# Questions at the surface of a ribosomal protein: a nanobody meets S15

The target is 30S ribosomal protein S15 from Candidatus Nanopusillus, possibly a single domain of it. S15 is a protein of the small ribosomal subunit that binds ribosomal RNA.

Target sequence: MEEVQKQVNPEEVKQIILDLWKKGYTKSDIGRILKEEYNIYDIRDVLGKKLSMVLEELGVKEDIPEDLLFLFRKAFRIMKHLERNKHDPHAKKALERVESQIKILIRYYIRKKKLPSNFRYSRGIVKIYGST

The site combines a loop, running roughly from P116 to S122, with the helix that follows, where G124, I125, K127, I128 and Y129 matter most. It offers greasy isoleucines, an aromatic ring, polar groups and several positive charges.

The binder is a nanobody, a single antibody domain that usually grips its target through three loops, CDR1, CDR2 and CDR3. Residues are numbered sequentially along each chain, not by an antibody scheme.

Starting binder: QVQLVESGGGLVQAGGSLRLSCAASGITDSINFVGWYRQAPGKERELVAGINLGSGSTYYADSVKGRFTISRDNAKNTVYLQMNSLKPEDTAVYYCAADDPRDPLERYWGQGTQVTVSS

At the start, the binder's F33 lies against G124, I125 and I128 of the target, Y59 covers K127 and I128, and D99 hydrogen-bonds to S122 and the backbone of G124. Every structure and every binding effect described here is computed; none has been measured.

Each step makes one or more substitutions in the running best, which changes only when a variant is predicted to bind better.

## P104->D

Q: What does P104->D do to the strength of the complex?

A: It strengthens it, by prediction, so D104 joins the running best. This CDR3 residue is at first a proline with only slight contact with the target's R123. The aspartate forms a salt bridge with the target's K103, and the binder's pose shifts. Attraction between opposite charges probably helps.

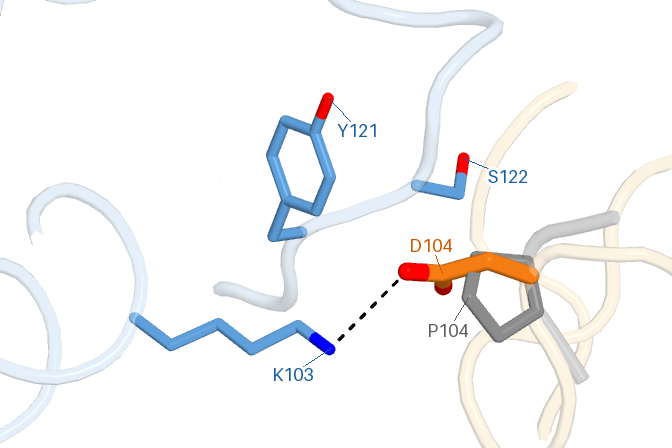
P104->D in close-up, old side chain gray, new one orange and target residues K103, Y121 and S122 blue, with the old binder laid onto the new pose. Throughout, dashed lines are the polar contacts of just the one model drawn; the description keeps to bonds found in a majority of the models.

## Y59->K

Q: Would you kindly tell me whether the Y59->K variant is a gain or a loss for binding, in your view?

A: Seemingly a loss, and a large one in the model; the running best stands. Y59, in CDR2, covers the target's K127 and I128. K59 keeps only I128, the pose shifts, and the binder's R107 ends up near K127, like charge facing like. The missing aromatic surface is a likely reason.

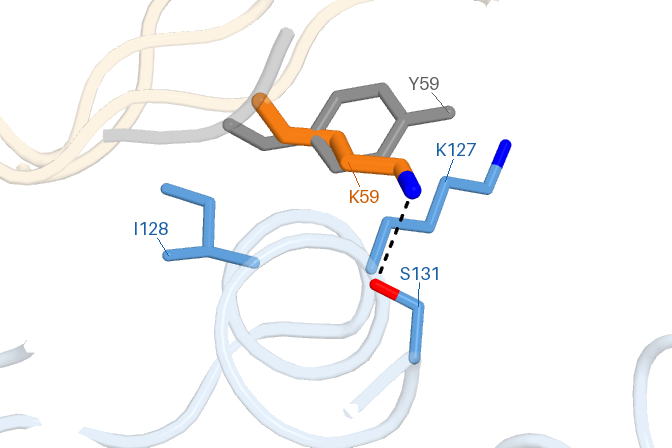
Y59->K in close-up, with target residues K127, I128 and S131.

## R107->Y

Q: Could R107->Y give the binder a tighter hold on the target?

A: No, a much looser hold is predicted, and the running best is unchanged. R107 is in CDR3, where it makes only marginal contact with the target's R123 and G124. The model cannot place Y107 with confidence. Such slight contacts do not explain so large a drop.

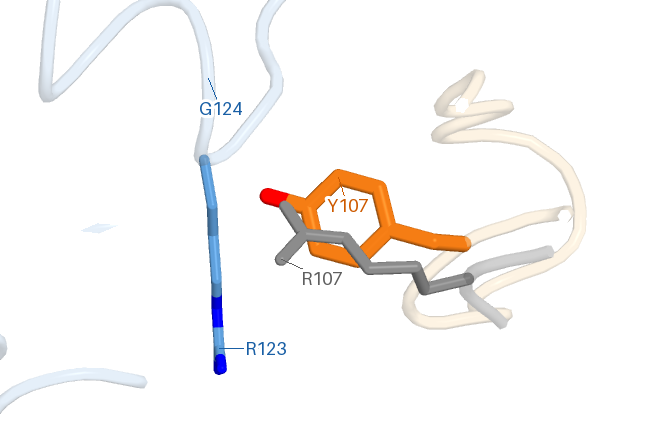
R107->Y in close-up, with target residues R123 and G124.

## F33->Y, P101->Y and D104->S

Q: Which better describes the F33->Y, P101->Y, D104->S variant: a stronger binder than the running best, or a weaker one?

A: A stronger binder, according to the prediction, and all three substitutions are carried forward. In CDR1, Y33 covers the same G124, I125 and I128 as F33 did. In CDR3, Y101 rests on the target's R120, as P101 did, while S104 gives up the salt bridge to K103 and finds no steady partner. The pose shifts too. Larger aromatic surface at 101 may contribute, but the three changes arrive together and none can claim the credit.

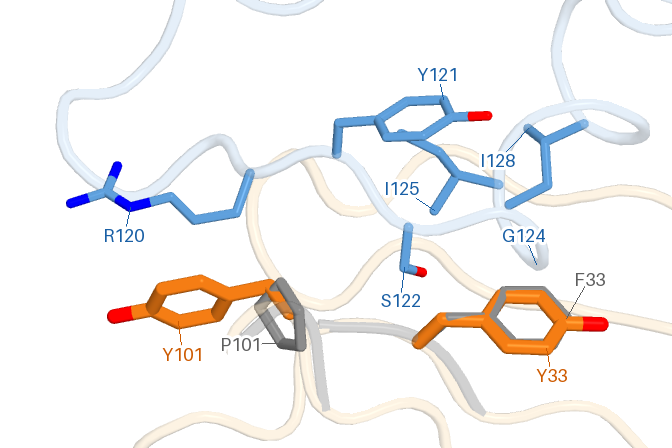
F33->Y and P101->Y in close-up, with target residues R120, Y121, S122, G124, I125 and I128 and the old binder laid onto the new pose.

## Y33->T

Q: What does Y33->T do to the strength of the complex?

A: It weakens it greatly, the model predicts, so Y33 stays in the running best. Y33 is the CDR1 residue lying over G124, I125 and I128 of the target. T33 has no confident position there. Threonine is small and has no ring, so it probably cannot cover the same greasy patch.

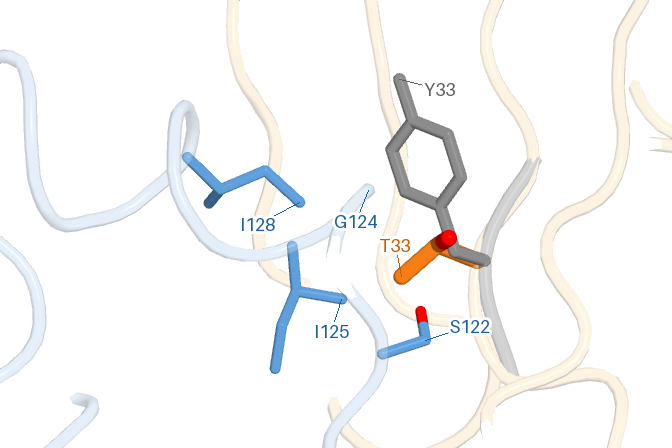
Y33->T in close-up, with target residues S122, G124, I125 and I128 and the variant laid onto the earlier design's pose.

## S57->Y

Q: Would you kindly tell me whether the S57->Y variant is a gain or a loss for binding, in your view?

A: Seemingly a loss, again a large one by prediction; the running best keeps S57. This CDR2 serine hydrogen-bonds to the target's D63 and Y129 and also touches Y129. Y57 lies against I128 and Y129 but makes neither hydrogen bond, and neighboring Y59 loses its contact with K127. The bulk of the new ring probably disturbs a spot that suits a small polar residue.

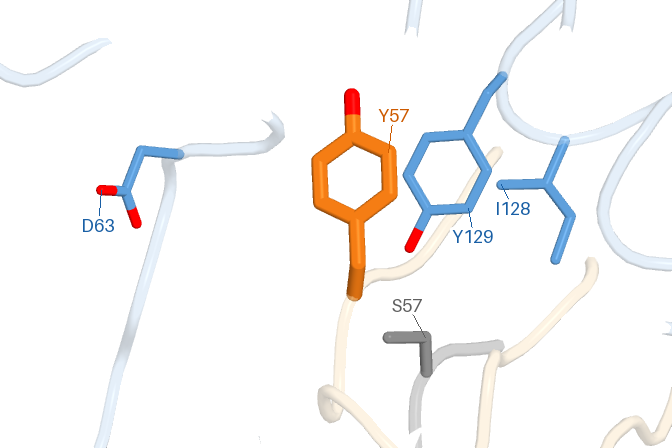
S57->Y in close-up, with target residues D63, I128 and Y129.

## Y59->K, now beside Y33, Y101 and S104

Q: Could Y59->K give the binder a tighter hold on the target in this newer background?

A: No, a far looser hold is predicted, and the running best remains as it was. Y59 still covers K127 and I128 here, whereas K59 cannot be placed confidently. Lysine offers no aromatic face, and its positive charge is a doubtful match for K127.

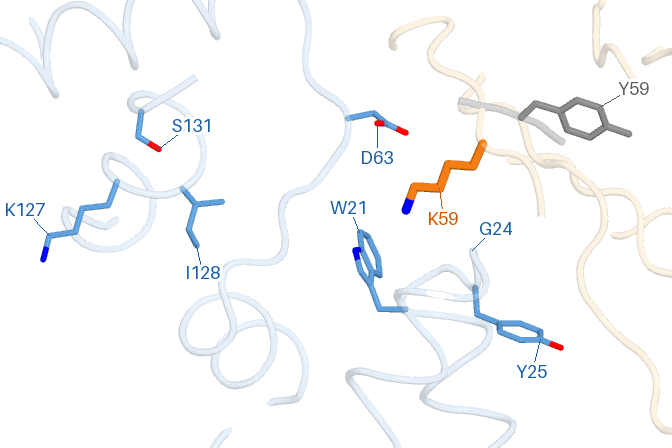
Y59->K in close-up in the newer background, with target residues W21, G24, Y25, D63, K127, I128 and S131.

## Y33->G

Q: Which better describes the Y33->G variant: a stronger binder than the running best, or a weaker one?

A: A weaker one, by a wide margin in the prediction, so the substitution is dropped. Glycine has no side chain to replace the ring that Y33 lays over G124, I125 and I128, and the model has no confident position for G33. Loss of that greasy cover is the likely reason.

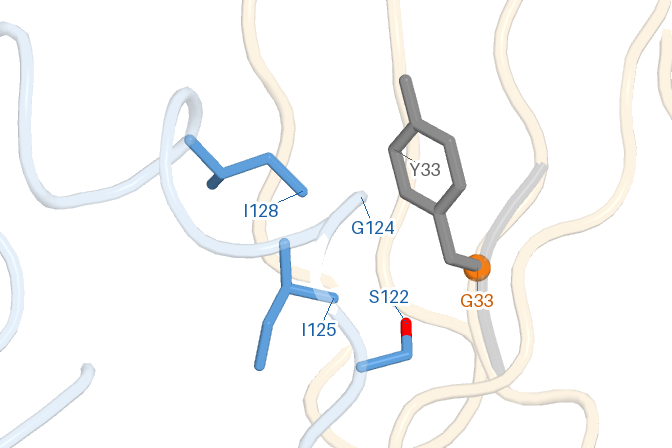
Y33->G in close-up, with target residues S122, G124, I125 and I128 and the variant laid onto the earlier design's pose.

## R107->T

Q: What does R107->T do to the strength of the complex?

A: It weakens it, the model predicts, and R107 stays in the running best. T107 has no steady contact with the target, though R107 had little to lose at R123 and G124. Elsewhere, the binder's Y37 gains a hydrogen bond to K127 while Y59 loses its packing there. These mixed changes leave the cause unclear.

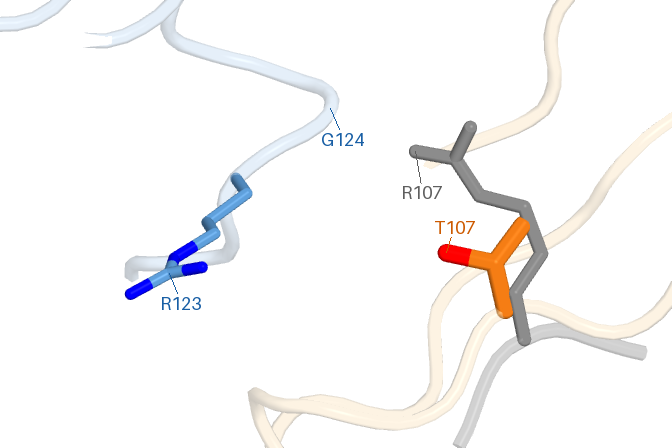
R107->T in close-up, with target residues R123 and G124.

## Y101->R, S104->P and R107->K

Q: Would you kindly tell me whether the Y101->R, S104->P, R107->K variant is a gain or a loss for binding, in your view?

A: Seemingly a loss, and a large one by prediction; none of the three CDR3 substitutions is kept. Y101 had been resting on the target's R120, S104 had no steady contact, and R107 had very little. None of the replacements is placed confidently. An arginine at 101 would bring positive charge toward R120, a plausible problem, but the blame cannot be divided among the three.

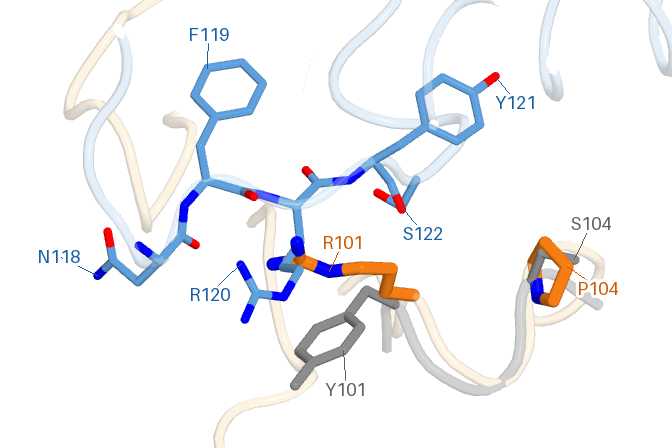
S104->P and Y101->R in close-up, with target residues N118, F119, R120, Y121 and S122 and the variant laid onto the earlier design's pose.

## Y59->D

Q: Could Y59->D give the binder a tighter hold on the target?

A: No, a much looser hold is predicted, and the running best keeps Y59. An aspartate might be expected to welcome K127, yet D59 has no confident position. With a negative charge faring as badly here as a positive one, the shared loss of the aromatic ring over K127 and I128 is the simpler inference.

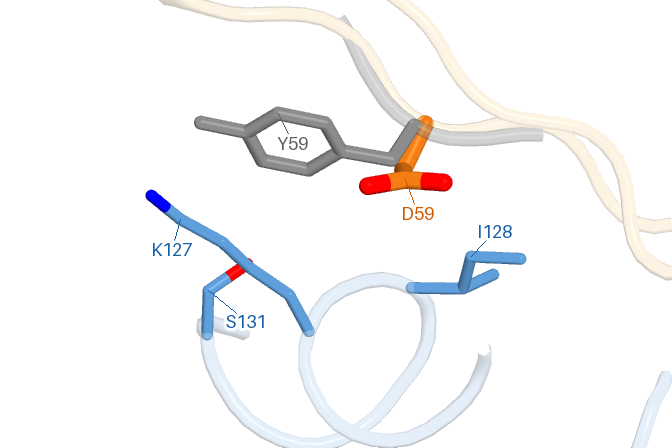
Y59->D in close-up, with target residues K127, I128 and S131 and the variant laid onto the earlier design's pose.

## D99->H

Q: Which better describes the D99->H variant: a stronger binder than the running best, or a weaker one?

A: A weaker one, by a large predicted margin, so D99 remains. This CDR3 aspartate hydrogen-bonds to the target's S122 and to the backbone of G124. H99 cannot be placed with confidence. Histidine lacks the carboxylate that serves both partners, which probably accounts for the loss.

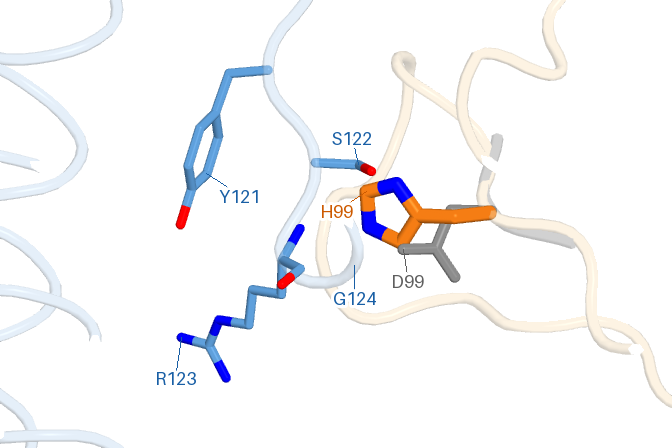
D99->H in close-up, with target residues Y121, S122, R123 and G124 and the variant laid onto the earlier design's pose.

## N52->H, G54->N and S55->A

Q: What does the N52->H, G54->N, S55->A variant do to the strength of the complex?

A: Nothing notable, by prediction, and the running best is left unchanged. All three residues are in CDR2. H52 keeps N52's contacts with I125 and Y129, and adds F119 and the backbone of R120. N54 settles against N118, where G54 made only slight contact. A55 still touches F119 but loses S55's hydrogen bond to Y129. Gains and losses may cancel, though the combination cannot show which matter.

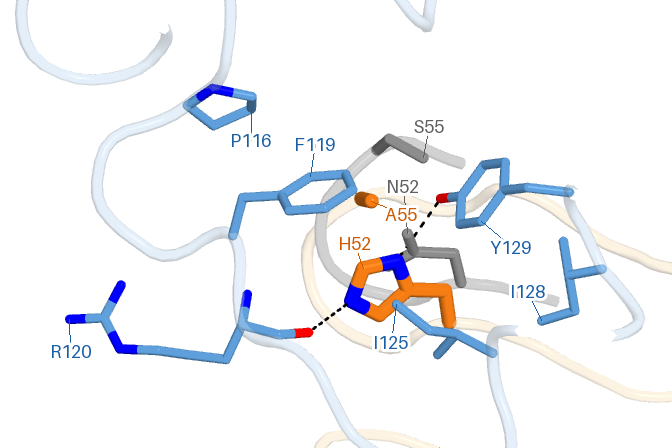
N52->H and S55->A in close-up, with target residues P116, F119, R120, I125, I128 and Y129.

## Y101->I

Q: Would you kindly tell me whether the Y101->I variant is a gain or a loss for binding, in your view?

A: Seemingly a loss, a large one in the model, and Y101 stays in the running best. I101 still lies against the target's R120, so contact alone does not explain the result. Isoleucine is greasy but has neither tyrosine's ring nor its hydroxyl, and one or both probably matter beside an arginine.

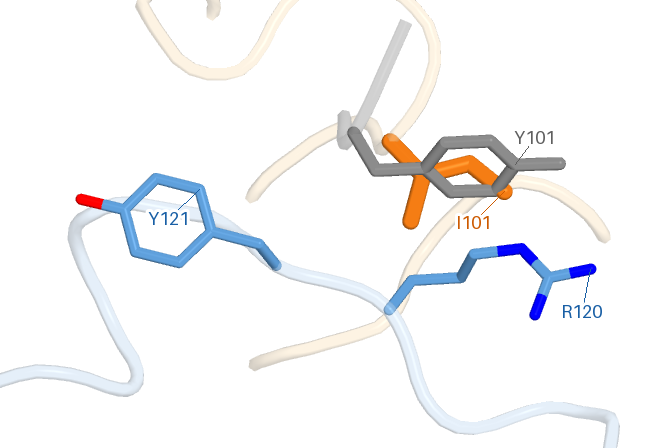
Y101->I in close-up, with target residues R120 and Y121.

## S55->G

Q: Could S55->G give the binder a tighter hold on the target?

A: Yes, a tighter hold is predicted, and G55 enters the running best. The contacts alone would suggest otherwise: S55 touches F119 and hydrogen-bonds to Y129, while G55 only grazes E62, P116 and N118. The pose shifts, and glycine's small size may permit that, but the contacts do not explain the gain.

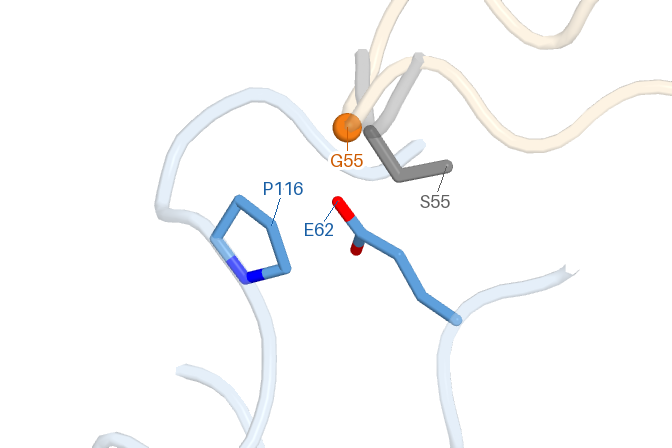
S55->G in close-up, with target residues E62 and P116 and the old binder laid onto the new pose.

## The final design

The last running best is the overall best. It differs from the start by F33->Y, S55->G, P101->Y and P104->S, and is predicted to bind far better.

Final binder: QVQLVESGGGLVQAGGSLRLSCAASGITDSINYVGWYRQAPGKERELVAGINLGGGSTYYADSVKGRFTISRDNAKNTVYLQMNSLKPEDTAVYYCAADDYRDSLERYWGQGTQVTVSS

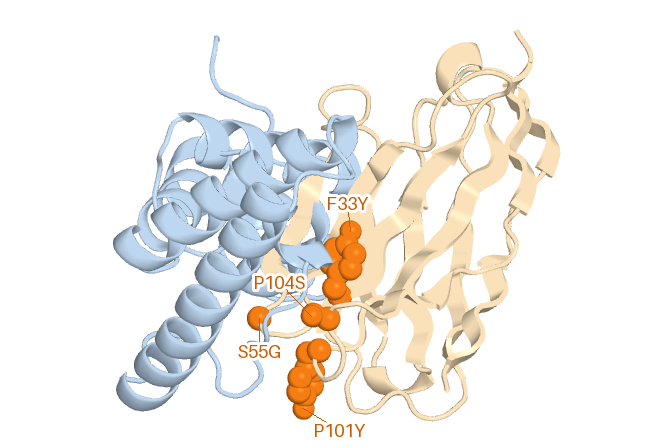
The whole final complex, target pale blue and binder pale orange, with the side chains that differ from the start as orange spheres.

## What this target wants from a binder

The predictions favor aromatic cover over the helix. Position 33 needs a ring against G124, I125 and I128: threonine and glycine both fare far worse, while phenylalanine and tyrosine make the same contacts. Position 59 wants its tyrosine over K127 and I128, and neither lysine nor aspartate substitutes for it.

Around that cover, polar groups need the right size and charge. D99 serves S122 and G124, and histidine does not replace it. S57 suits its place near Y129 by being small and polar; a bulky tyrosine is best avoided. At 55, glycine is favored over serine, for reasons the contacts leave open.

In CDR3, tyrosine at 101 is favored beside R120. Isoleucine is far worse, and arginine appears only in a losing combination. R107 is worth keeping, since tyrosine and threonine each weaken the predicted binding, though its few contacts do not say why. Position 104 is less settled: aspartate improves on proline, yet serine arrives within a better combination, so its own effect is unknown.

In the final model, N32 also bonds to S122 and the backbone of R120, N52 to Y129, and R72 pairs with E56. N32 and R72 are never varied, so their importance remains an expectation rather than a tested lesson.